# Fitting a nanobody to a death-on-curing toxin

How can one binding surface suit both greasy and charged neighbours? The target, a type II toxin-antitoxin system death-on-curing family toxin from Gemmatimonadota, offers a mostly helical site where leucine, valine and alanine lie near glutamine, glutamate and arginine. All structures and binding outcomes here are computed, with no experiment behind them.

Target: MRAEPRWLTESTLLAIHAQQIERFGGAHGVLDQNVVLSALARPQQRWSYDESANLADFAAAYLVGFARSQGFNDGNKRTGLACALVFLALNGAALHVNGAELYAITMKVATNQAGDVEVAAYLRERLP

Starting nanobody: QVQLVETGGGLVQPGGSLRLSCTASGFSISDDYIHWVRQAPGKGLEWLSGIYRGGGNIFYADSVKGRFTISRDNAKNTLYLQMNSLQPDDTAVYFCAKLDFLGEYSVRLYWGQGTQVTVSS

Numbering is sequential along each chain, not an antibody scheme. Each trial modifies the working design, the best so far.

## Trial 1

Q: Binder Y52 in CDR2 touches target Q19 and E22. F101 in CDR3 contacts Q20, F24 and A82, with a backbone hydrogen bond to R23. Is Y52I/F101T a good or bad idea?

A: Bad: predicted binding drops, and no reliable pose emerges. Losing two aromatic rings probably costs packing.

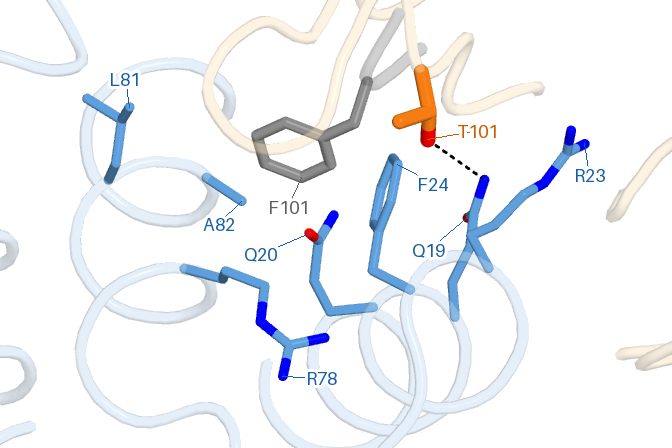
F101T near target Q20, R23, F24 and A82, with the old side chain gray, the new orange and target residues blue. These views use one predicted model apiece and draw its polar contacts as dashes; the discussion ignores those that don't recur across predictions.

## Trial 2

Q: Binder Y52 touches target Q19 and E22, while Y105 in CDR3 grazes G99. Tighter or looser after Y52K/Y105I?

A: Tighter, as modelled, and both replacements stay. K52 forms a salt bridge with target E22, and I105 meets G99 and L102. The pose shifts, bringing binder I58 against A18 and E22 and adding a hydrogen bond from framework W47 to T12. Charge pairing may help, but neither replacement is isolated.

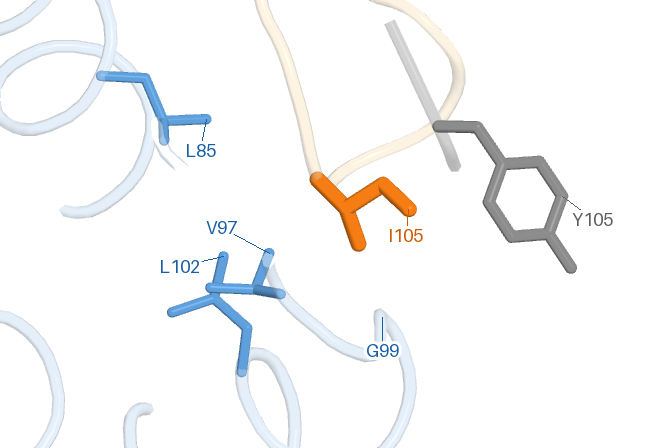
Y105I near target G99 and L102, with the old binder overlaid on the new pose.

## Trial 3

Q: Binder I58 in CDR2 touches target A18 and E22; G103 in CDR3 has no lasting contact. Does I58L/G103Y bind worse than the working design, or better?

A: Better, by prediction, and both are kept. L58 adds target Q19, while Y103 finds no steady partner. Leucine's different branching may suit the helix, though Y103 could act indirectly.

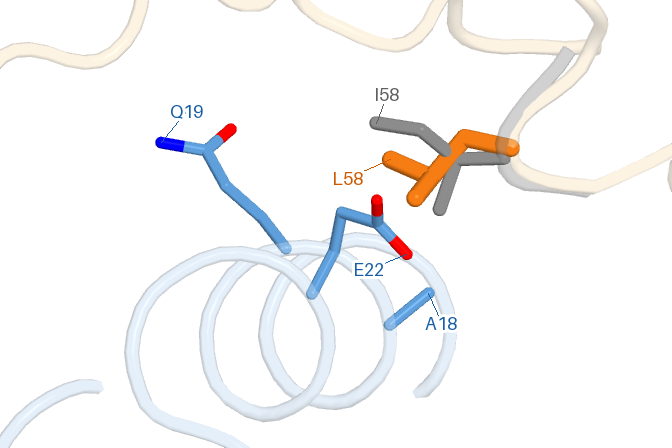
I58L beside target A18, Q19 and E22.

## Trial 4

Q: Binder Y33 in CDR1 lies against target Q19, E22 and R23 and hydrogen-bonds to R23's backbone. Binder L58 covers A18, Q19 and E22. What would you expect from Y33D/L58N?

A: Expect much weaker binding, with no dependable pose. Both replacements remove nonpolar surface, and aspartate may repel target E22.

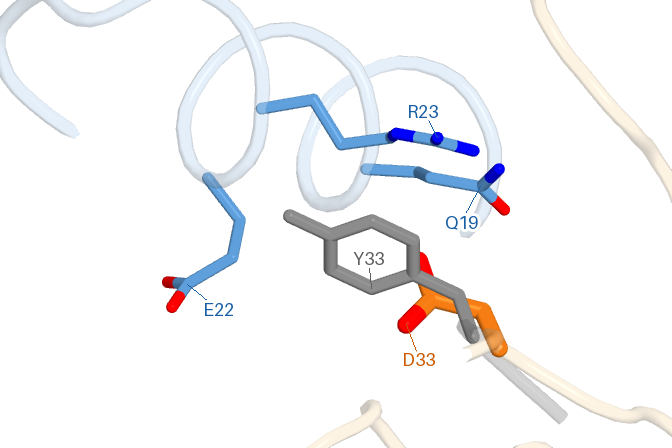
Y33D beside target Q19, E22 and R23.

## Trial 5

Q: Binder R53 in CDR2 sits near the like-charged target R23. L99 in CDR3 touches V86 and makes a backbone hydrogen bond to Q19. Which way does R53I/L99P move binding?

A: Sharply downward in the prediction, leaving the pose uncertain. Proline lacks an amide hydrogen and constrains the backbone, which may outweigh any relief of repulsion.

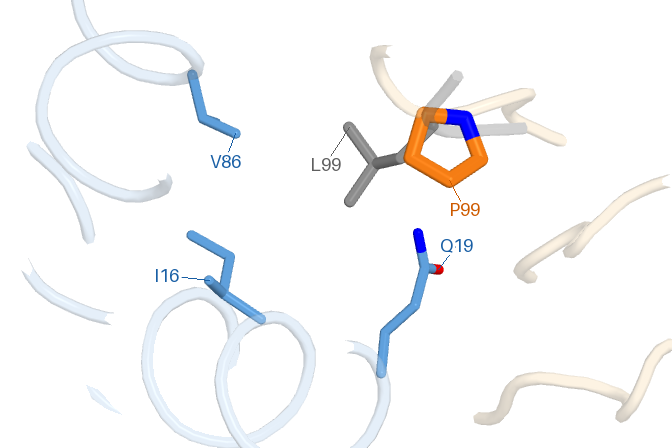
L99P near target I16, Q19 and V86.

## Trial 6

Q: Binder Y33 contacts target Q19, E22 and R23, binder L99 meets Q19 and V86, and E104 in CDR3 forms a salt bridge with R78. Is Y33W/L99S/E104Y a good or bad idea?

A: Bad: computed binding falls steeply, without a trustworthy pose. Crowding by tryptophan, lost leucine packing or the missing charge could each contribute.

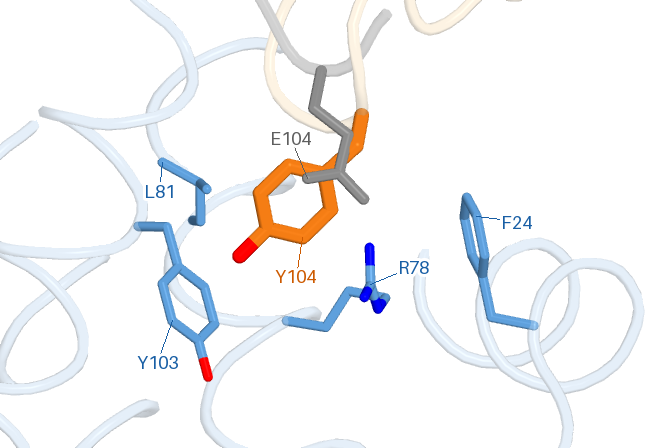
E104Y, overlaid on the earlier pose, near target F24, R78 and L81.

## Trial 7

Q: Binder K52 now simply rests against target E22, and V107 in CDR3 touches L85, V86 and A89. Tighter or looser after K52H/V107W?

A: Far looser, by prediction, with no clear placement. Histidine is shorter than lysine and mostly neutral, so it may suit E22 less, while tryptophan may overfill valine's space.

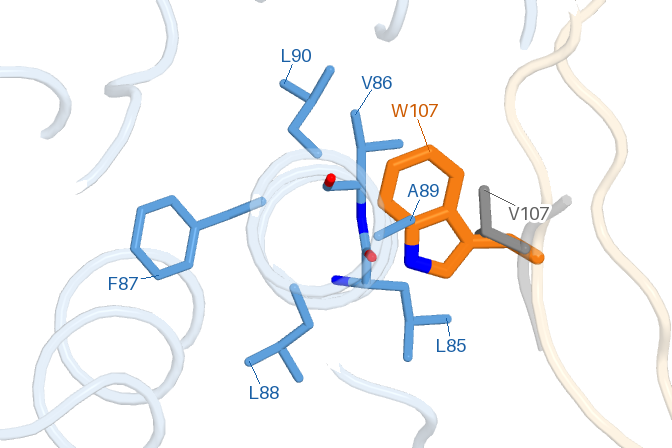
V107W, overlaid on the earlier pose, near target L85, V86 and A89.

## Trial 8

Q: Binder Y33 contacts target Q19, E22 and R23, F59 in CDR2 touches A15, and binder E104 pairs with R78. Does Y33D/F59Y/E104D bind worse than the working design, or better?

A: Much worse, as computed, and the pose is unresolved. Y33D again accompanies a large loss, making it a suspect, though it is never tried alone.

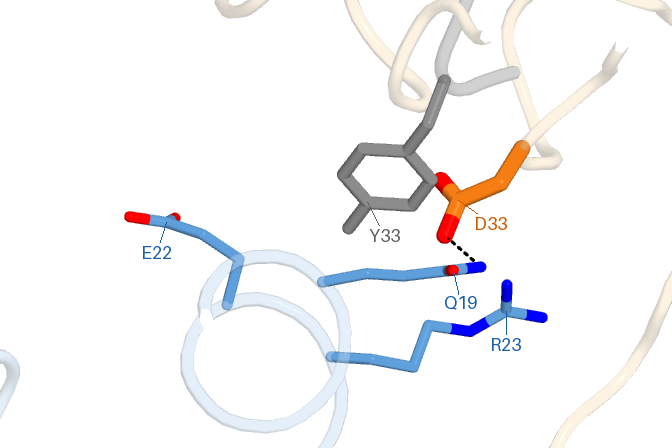
Y33D with target Q19, E22 and R23.

## Trial 9

Q: Binder L58 covers target A18, Q19 and E22, and binder V107 touches L85, V86 and A89. What would you expect from L58Y/V107W?

A: Expect weaker binding. Y58 keeps the same partners, but W107 loses A89. The pose shifts: the framework gains contacts, while binder H35 loses its hydrogen bond to Q19 and K52 leaves E22. The larger rings may push the binder out of register.

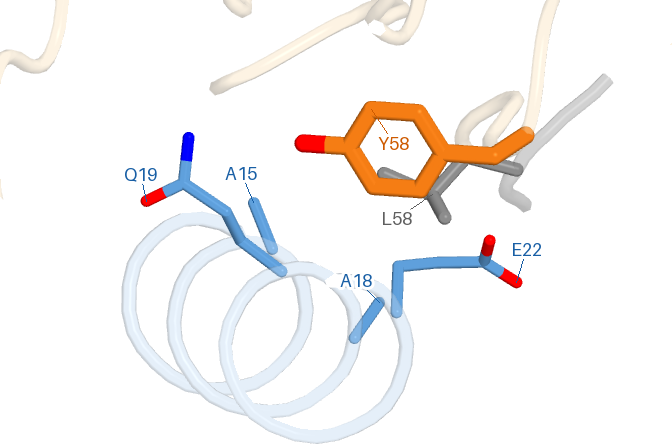
L58Y beside target A15, A18, Q19 and E22.

## Trial 10

Q: Binder K52 meets target E22, and binder V107 meets L85, V86 and A89. Which way does K52D/V107I move binding?

A: Steeply downward, as modelled, with no credible pose. Repulsion between D52 and target E22 is plausible, although isoleucine's extra bulk cannot be excluded.

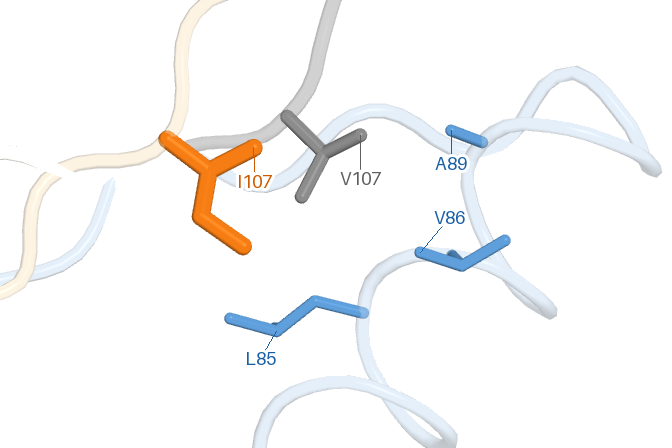
V107I beside target L85, V86 and A89.

## Trial 11

Q: Binder N57 in CDR2 has no steady partner, and binder I105 touches target V97 and G99. Is N57P/I105Y a good or bad idea?

A: Good: predicted affinity rises, and both carry forward. P57 makes no lasting contact, the restored Y105 touches G99, and binder E104 loses its salt bridge to R78. These contacts do not explain the gain; proline might stiffen CDR2.

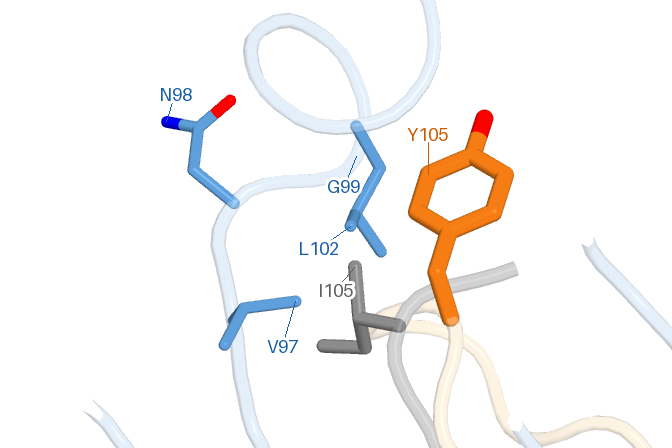
I105Y near target V97, G99 and L102.

## Trial 12

Q: Binder Y33 contacts target Q19, E22 and R23, while S106 in CDR3 brushes L95. Tighter or looser after Y33K/S106G?

A: Much looser in the prediction, with no settled pose. Lysine could complement target E22 but probably cannot replace the ring's packing, and glycine may loosen CDR3.

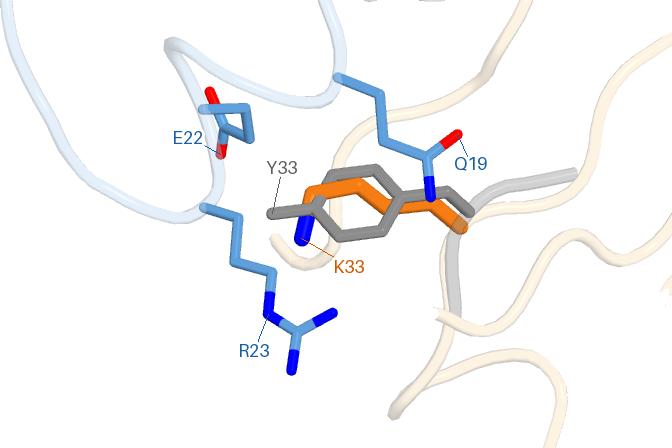
Y33K beside target Q19, E22 and R23.

## Trial 13

Q: Binder L99 touches target Q19 and V86, with a backbone hydrogen bond to Q19. L109 in CDR3 covers A89 and L90. Does L99G/L109F bind worse than the working design, or better?

A: Far worse, as modelled. Binder G99 only grazes Q19, and F109 has no steady contact. Despite new contacts, including a salt bridge from binder D100 to R23, hydrogen bonds from binder Y33 to R23 and H35 to Q19 disappear. One or both leucines probably help seat the binder.

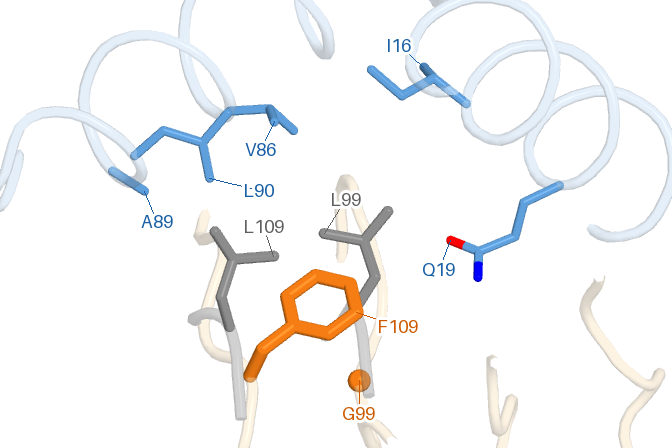
L99G/L109F near target Q19, V86, A89 and L90.

## Trial 14

Q: Binder K52 touches target E22, and binder L58 covers A18, Q19 and E22. What would you expect from K52P/L58I?

A: Expect far weaker binding. P52 scarcely reaches E22, I58 loses steady contact, and the shifted pose separates binder Y33 from R23. Isoleucine served at 58 earlier, so proline is the likelier cause.

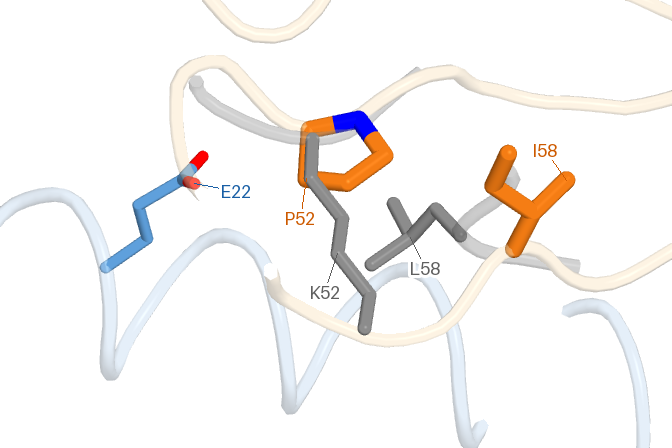
K52P/L58I near target E22, with the old binder overlaid on the new pose.

## Trial 15

Q: Binder I34 in CDR1 and L102 in CDR3 lack steady contacts, and binder E104 now only skims target V97. Which way does I34M/L102P/E104L move binding?

A: Upward: predicted binding improves, and all three stay. P102 makes a backbone hydrogen bond to target R23, L104 lies against F24 and R78, and M34 has no steady partner. Binder F101 gains F24 and Y33 hydrogen-bonds to E22, though L99 and V107 lose target V86. CDR3 may fit better around F24, but the credit cannot be divided.

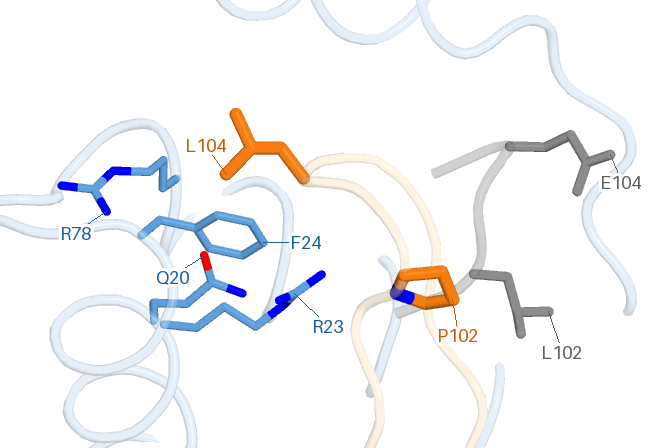
L102P/E104L near target R23, F24 and R78, with the old binder overlaid on the new pose.

## The resulting design

Trial 15 gives the best design, predicted to bind far better than the start, with a confidently modelled interface. It carries I34M/Y52K/N57P/I58L/L102P/G103Y/E104L.

Final nanobody: QVQLVETGGGLVQPGGSLRLSCTASGFSISDDYMHWVRQAPGKGLEWLSGIKRGGGPLFYADSVKGRFTISRDNAKNTLYLQMNSLQPDDTAVYFCAKLDFPYLYSVRLYWGQGTQVTVSS

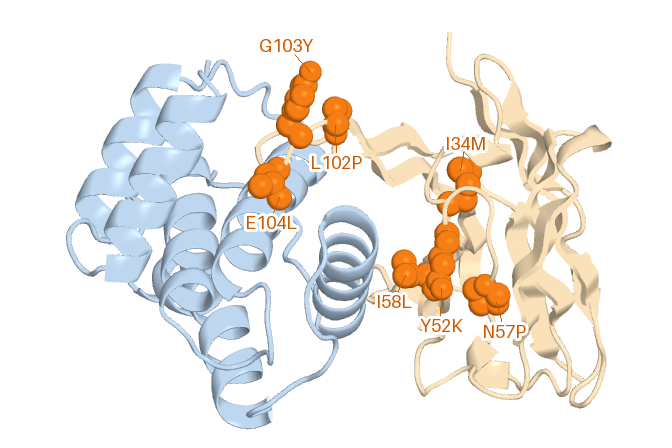
The final complex, target pale blue and binder pale orange, with side chains that differ from the start as orange spheres.

## What this target wants

Along target A18, Q19, E22 and R23, the predictions favor packing combined with polar partners: tyrosine at binder position 33, histidine at 35 bonding to Q19, lysine at 52 beside E22, and leucines at 58 and 99.

Elsewhere they favor mostly nonpolar side chains. Binder F101 and L104 meet target F24, with P102 bonding through its backbone to R23. Compact binder V107 meets L85, while binder L109 and W111 cover L90. Framework W47 lies over S11, T12 and A15.

The predictions disfavor variants with acids facing target E22, substitutes for binder Y33 or L99, proline at 52, or tryptophan at 107. Every trial combines replacements, so each single-position preference remains an inference.